Client: What is the target, and where is the site?

Consultant: It is barstar from Thauera, an inhibitor of the ribonuclease barnase. The site spans acidic helices and neighbouring loops bearing aromatic side chains. All structures and binding effects here come from a model, with nothing measured.

Client: The target sequence is: MTSHRPHAMREVRIDLAGCTDKAGVLERFATALRFPDWFGHNWDALADALCDLSWLPTPACRIVLSRPSALRAADPEVFATLLEILDDSAGYWAGVGVGFSCEIEENGRSGSDATPPASPFSGR

The starting design, a 77-residue minibinder, is: SREELARRRRARRERRKELRKLLKGKSKEELERIYAEVLSFLKKHPPKDHDYEGPYSPQAYQLLAVIVRRVLGELPQ

A model of the two together, with the target as the first chain:
């Protein structure tokens, strides 16, 4: 046994441009992560889904929230609740050895698009 | 409140462990029937961000759906 490859982590980009409320956030997550038919569009459902992800090829996700300014301005409590649920989900996955992270891009494809593509399996 | 939501998330994670134990002994056919029944209930009674999580609440049924679907996915082909 000599070879161990990291699991391919899915980048999941969730654009919050123009999003101003809880329903909008939940819909964008459900679409981007393909939530199953049991998803009831509430915070408990979001937390349940983010700690399951068994319908995806891998639960290993790098979530990129872009352009959150409208949501943060319109409903800072919804934004805070979203981030807390994402943080709790990351803690759950870390406890079982799966990479799960969330980062914020204030402007869509700014500095992160400037990074050269990394080779996941060679010469790093 | 966010504090109340956080307490609910912790409680739901513990209840998931209990549900998983209860469901692992059931046949594939029984689990499929339960899933269909739970989805039918949830269509009629959509869960909301409510405090009540009694055993027949929509939030309890949503959690049941999550675990039944997960246990079904773990069965051998």
């Amino acid at each position: 046994m000599t070879s161990h490859r990291p699991h391919a982590m899915r980048e999941v980009r969730i654009d919050l441009a123009g999003c101003t409320d809880k329903a909008g956030v939940l819909e964008r997550f459900a679409t981007a992560l393909r939530f199953p038919d049991w998803f009831g569009h509430n915070w408990d459902a979001l937390a349940d889904a983010l700690c399951d992800l068994s319908w995806l090829p891998t639960p290993a996700c790098r979530i990129v929230l872009s352009r959150p300014s409208a949501l943060r301005a319109a409903d800072p409590e919804v934004f805070a609740t979203l981030l807390e649920i994402l943080d709790d989900s990351a803690g759950y996955w870390a406890g079982v050895g799966v990479g799960f992270s969330c980062e914020i891009e204030e402007n869509g494809r700014s500095g992160s698009d400037a990074t050269p593509p990394a080779s996941p399996f060679s010469g790093r | 409140s966010r504090e109340e939501l956080a307490r609910r998330r912790r409680a739901r994670r513990e209840r998931r462990k209990e549900l998983r134990k209860l469901l692992k002994g059931k046949s594939k056919e029984e689990l499929e029937r339960i899933y269909a029944e739970v989805l039918s209930f949830l269509k009629k009674h959509p869960p909301k961000d409510h405090d009540y999580e009694g055993p027949y609440s929509p939030q309890a049924y949503q959690l049941l759906a999550v675990i039944v679907r997960r246990v079904l996915g773990e069965l051998p082909q």

What happens on changing the binder's glutamine 62 to glutamate?

Consultant: Predicted affinity falls sharply. Gln62, in helix 3, packs against the target's Trp38 and Ala45 and hydrogen-bonds to Asp48 and the Gly40 backbone. Glutamate keeps most of this but puts a negative charge beside Asp48, probably trading a hydrogen bond for repulsion.

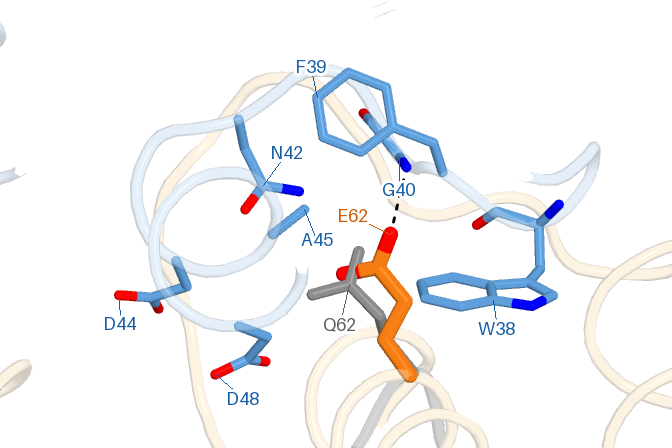
Glutamine 62 to glutamate near Trp38, Gly40 and Asp48, with the old side chain gray, the new one orange and target residues blue. Each close-up shows one of several predicted models, with close polar atoms joined by dashes; the text counts only contacts that most of the models share.

Client: And glutamine 62 to asparagine?

Consultant: The modelled interface deteriorates badly. Asparagine keeps the amide but touches only the target's Trp38. One carbon shorter, it apparently cannot reach the other partners.

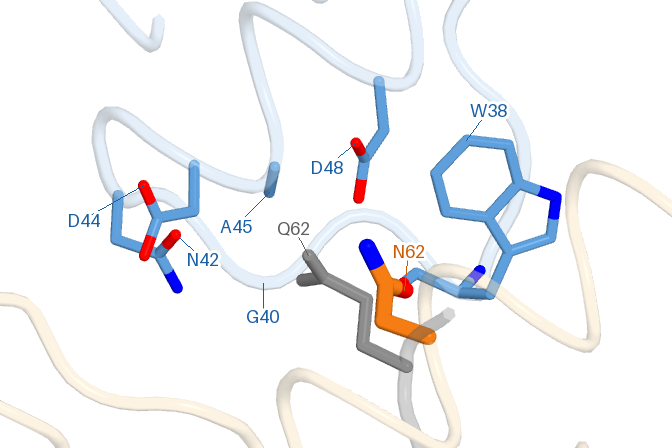
Glutamine 62 to asparagine, with the target's Trp38, Gly40 and Asp48.

Client: What about alanine 65 to methionine with valine 66 to tyrosine?

Consultant: Predicted affinity decreases greatly. Both helix 3 positions still pack on the target's Trp38, and position 66 on Asp52, but the binder's Tyr35 loses its contacts with Asp37 and Trp38. The added bulk may displace it, though neither change can be singled out.

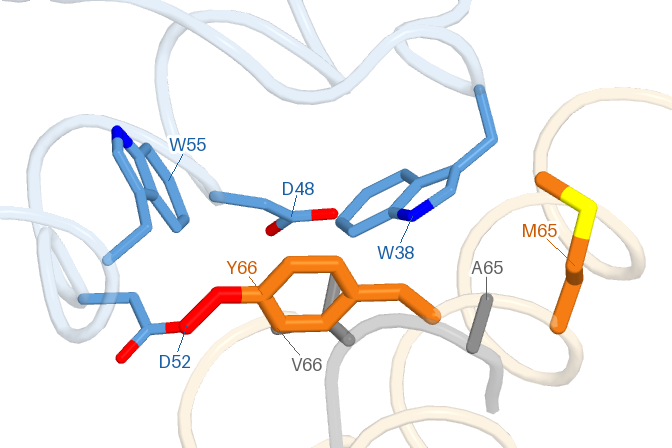
Alanine 65 to methionine and valine 66 to tyrosine, near the target's Trp38 and Asp52.

Client: Leucine 42 to phenylalanine, together with arginine 69 to valine?

Consultant: Predicted affinity drops steeply. Originally Leu42, in helix 2, grazes the target's Trp38, while Arg69, in helix 3, rests on Pro36. The mutant has no reliable placement, so the cause is unclear.

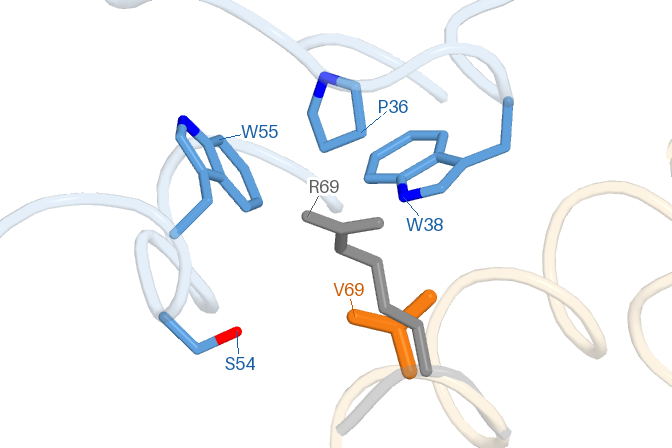
Arginine 69 to valine, overlaid on the earlier pose by the target's Pro36 and Trp38.

Client: How does arginine 9 to glutamate fare?

Consultant: The modelled interface deteriorates severely, with no dependable pose. Arg9, in helix 1, packs on the target's Ala47 and Ile85 and forms salt bridges with Glu84 and Asp88. Reversing its charge likely turns that attraction into repulsion.

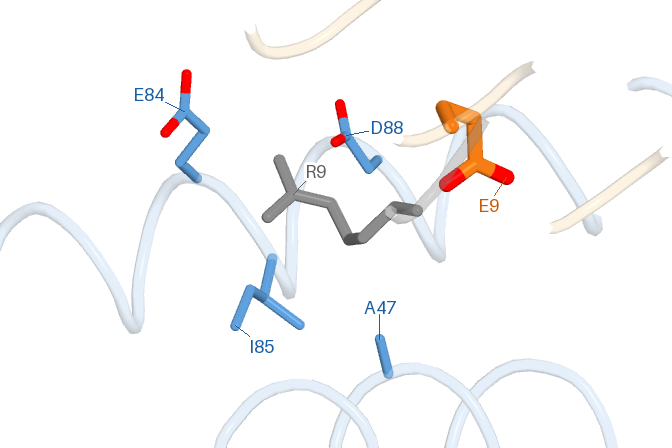
Arginine 9 to glutamate, overlaid on the earlier pose by the target's Glu84 and Asp88.

Client: And arginine 8 to lysine?

Consultant: Predicted affinity decreases. This helix 1 position keeps its salt bridge to the target's Asp44, while the binder's Arg13 loses a hydrogen bond to the Asp88 backbone. Arginine's broader charged tip may position the helix better, but the contacts leave that uncertain.

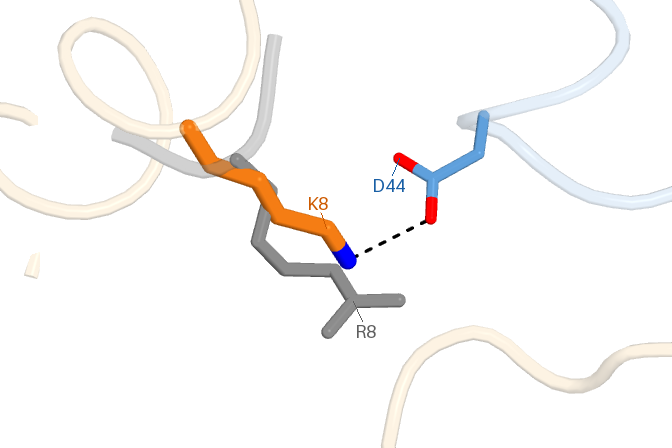
Arginine 8 to lysine beside the target's Asp44.

Client: What of arginine 2 to tryptophan plus glutamine 62 to valine?

Consultant: There is a large fall in predicted affinity, and no trustworthy pose. Arg2, in helix 1, only brushes the target's Ala80, Thr81 and Glu84. Valine cannot supply Gln62's side-chain hydrogen bonds, a plausible cause, although tryptophan may contribute.

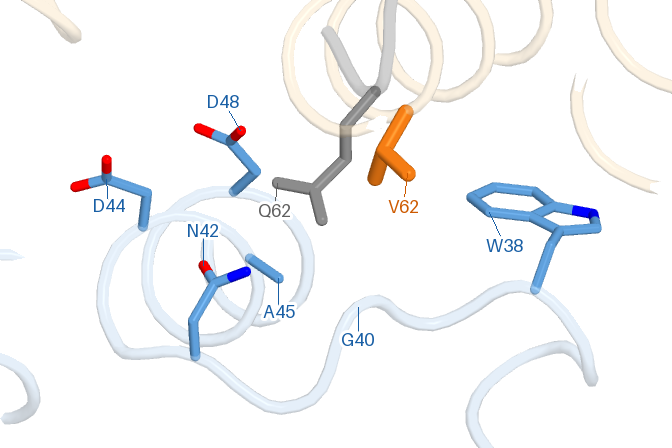
Glutamine 62 to valine, with the target's Trp38, Gly40 and Asp48.

Client: Arginine 69 to histidine with arginine 70 to lysine?

Consultant: Predicted affinity rises, making this the best design so far, and both changes carry forward. Where Arg69 packed on the target's Pro36 alone, histidine also meets Trp38 and Trp55; its flat ring seems suited to this aromatic patch. Lys70, also in helix 3, preserves the salt bridge to Asp52.

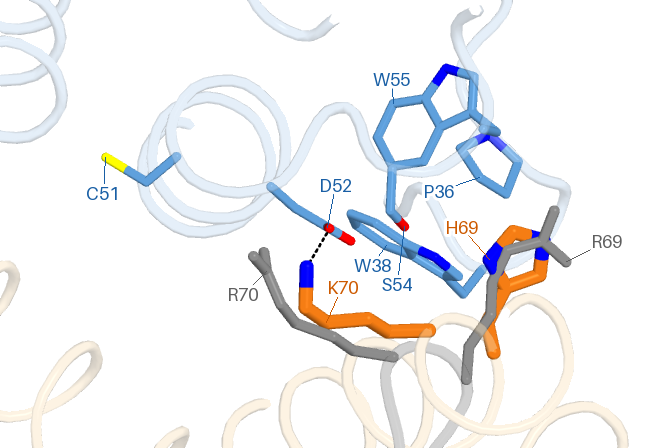
Arginine 69 to histidine and arginine 70 to lysine, near the target's Pro36, Trp38, Asp52 and Trp55.

Client: What if we then change lysine 70 to arginine?

Consultant: Predicted affinity is essentially unchanged, so lysine stays. Either residue pairs with the target's Asp52, and arginine's extra contact with Ser54 brings no evident benefit. That points to His69 as the source of the preceding gain.

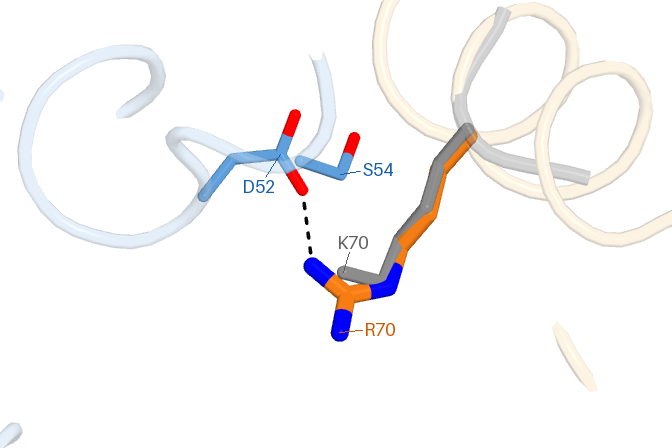
Lysine 70 to arginine beside the target's Asp52 and Ser54.

Client: Leucine 39 to methionine and glutamine 62 to phenylalanine?

Consultant: Against the best design so far, the modelled interface deteriorates greatly, leaving no credible pose. Leu39, in helix 2, normally packs on the target's Asp37 and Trp38. In that design Gln62 hydrogen-bonds to Asn42 and Asp48, which phenylalanine cannot do, but either change could be responsible.

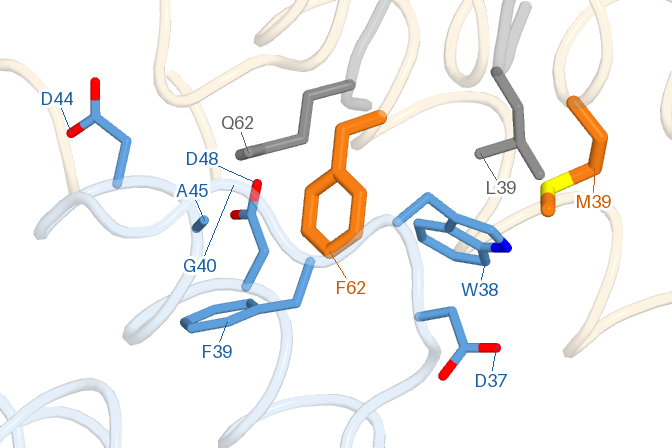
Leucine 39 to methionine and glutamine 62 to phenylalanine, near the target's Asp37, Trp38 and Asp48.

Client: And leucine 39 to glutamine with histidine 69 to arginine?

Consultant: Predicted affinity falls a long way. Gln39 hardly reaches the target's Trp38, and Arg69 keeps Trp38 but gives up Pro36 and Trp55. The binder's Tyr35 and Pro47 lose contacts too. Together, the changes seem to loosen the packing around the target's loop.

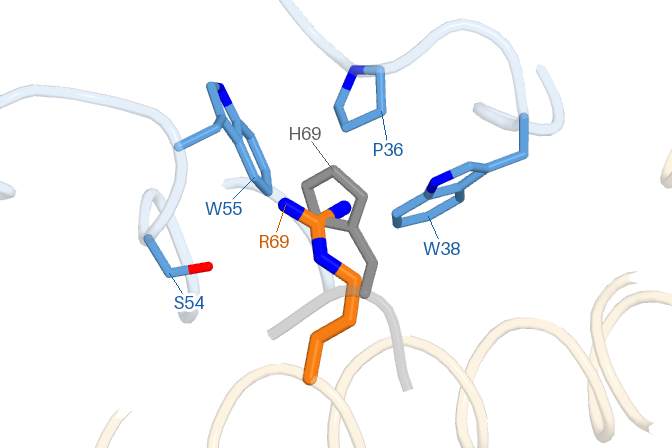
Histidine 69 to arginine, with the target's Pro36, Trp38 and Trp55.

Client: How about arginine 8 to lysine combined with arginine 16 to isoleucine?

Consultant: Predicted affinity decreases markedly. Lys8 still pairs with the target's Asp44. Arg16, in helix 1, packed on Cys51 and hydrogen-bonded to its backbone, whereas isoleucine finds no lasting partner. Lys8 was already unfavorable in the starting design, so isoleucine's share is uncertain.

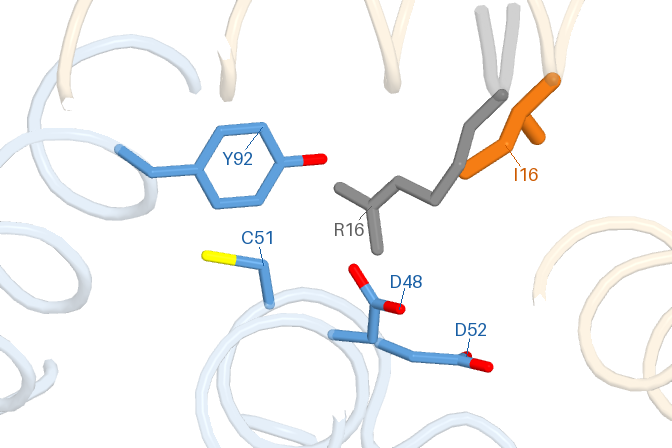
Arginine 16 to isoleucine near the target's Cys51 and Asp52.

Client: What does glutamine 62 to glutamate do in the best design so far?

Consultant: Again, predicted affinity falls sharply. Glutamate hydrogen-bonds to the target's Gly40 and Asn42 but no longer to Asp48, and the binder's Gln59 loses hold of Asn42 and Asp44. A negative charge appears ill-suited to these acidic surroundings.

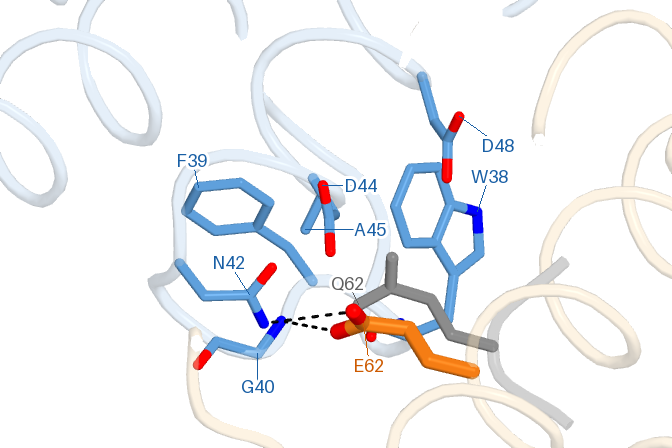
Glutamine 62 to glutamate amid the target's Gly40, Asn42, Asp44 and Asp48.

Client: Arginine 16 to tyrosine?

Consultant: Predicted affinity holds about level, and arginine is retained. Tyrosine makes no persistent target contact, while the binder's Arg2 gains a salt bridge to Asp87 and Leu5 packs on Glu84 and Ile85. Those may compensate, or the lost Cys51 contact may matter little.

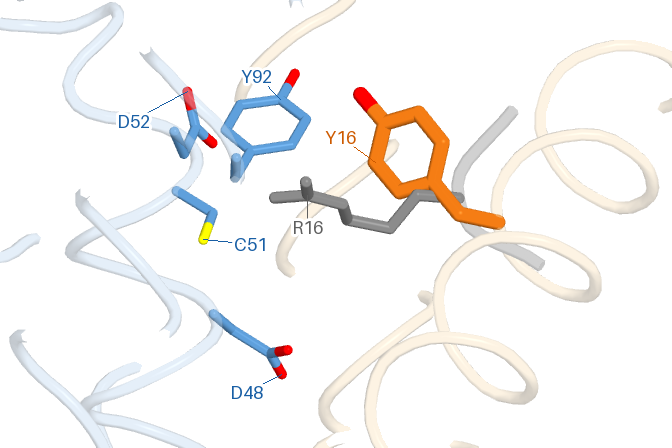
Arginine 16 to tyrosine near the target's Cys51 and Asp52.

Client: Leucine 42 to phenylalanine with proline 47 to valine?

Consultant: The modelled interface deteriorates drastically, and the pose becomes unreliable. The binder's Pro47 lies in a loop, its backbone hydrogen-bonded to the target's Asn42, and valine might loosen that loop. Phenylalanine might instead crowd the area by Trp38; the effects cannot be separated.

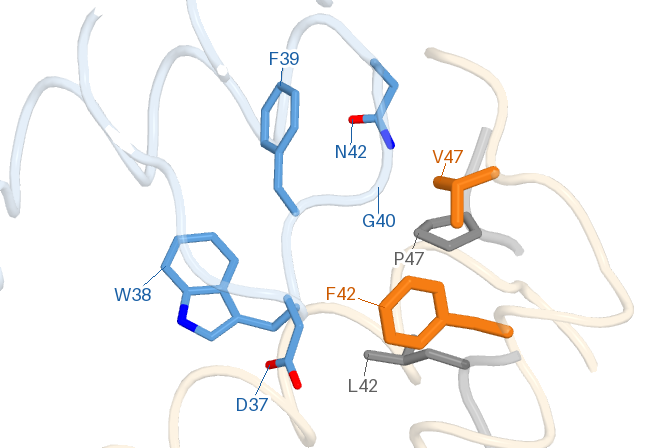
Leucine 42 to phenylalanine and proline 47 to valine, near the target's Trp38 and Asn42.

Client: And valine 66 to serine?

Consultant: Predicted affinity increases, and this mutant becomes the best design so far. Valine packed on the target's Trp38 and Asp48; serine touches only Trp38. The binder's Arg16 gains a salt bridge to Asp52, and Gln62 regains Trp38 packing while losing its Asp48 hydrogen bond. A small polar side chain may sit more comfortably beside these aspartates.

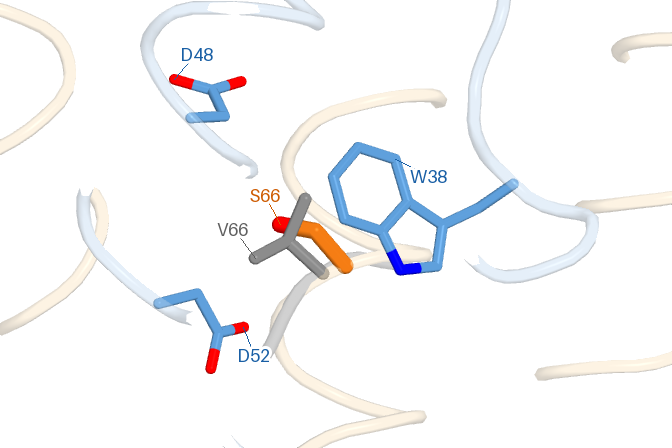
Valine 66 to serine, with the target's Trp38, Asp48 and Asp52.

Client: Which design is best overall?

Consultant: That one, carrying Ser66, His69 and Lys70. Its predicted affinity is far above the start's, and its interface is modelled with confidence.

Its sequence is: SREELARRRRARRERRKELRKLLKGKSKEELERIYAEVLSFLKKHPPKDHDYEGPYSPQAYQLLASIVHKVLGELPQ

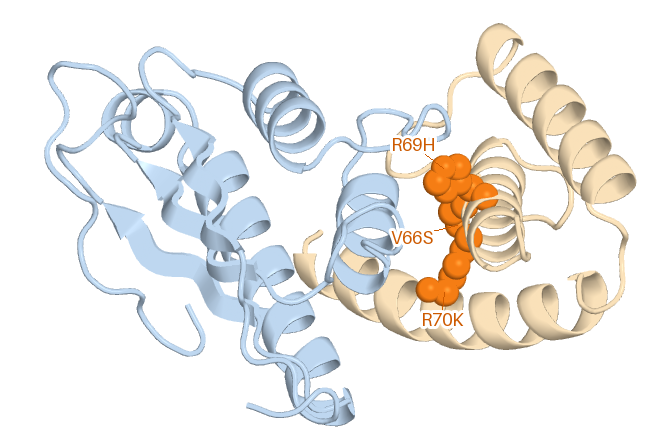
The final complex, target pale blue and binder pale orange, with side chains that differ from the start as orange spheres.

Client: So what does this target want from a binder?

Consultant: The predictions favor positive charges facing its acids: the binder's Arg8 at Asp44, Arg9 and Arg13 at Asp88, Arg12 at Asp48, and lysine or arginine at position 70 by Asp52. Position 16 is more forgiving.

Around the target's Trp38, they favor packing from the binder's Tyr35, Leu39 and Ala65, a small serine at 66, and a histidine at 69 that also reaches Pro36 and Trp55. The binder's Gln62 offers a neutral amide long enough to hydrogen-bond to Gly40 and Asn42, supported by Gln59 and the loop bearing Pro47 and Asp49.

They argue against glutamate at binder positions 9 or 62, a shorter amide at 62, and lysine at 8. Extra bulk near the target's Trp38 also looks risky, though that evidence comes only from paired changes.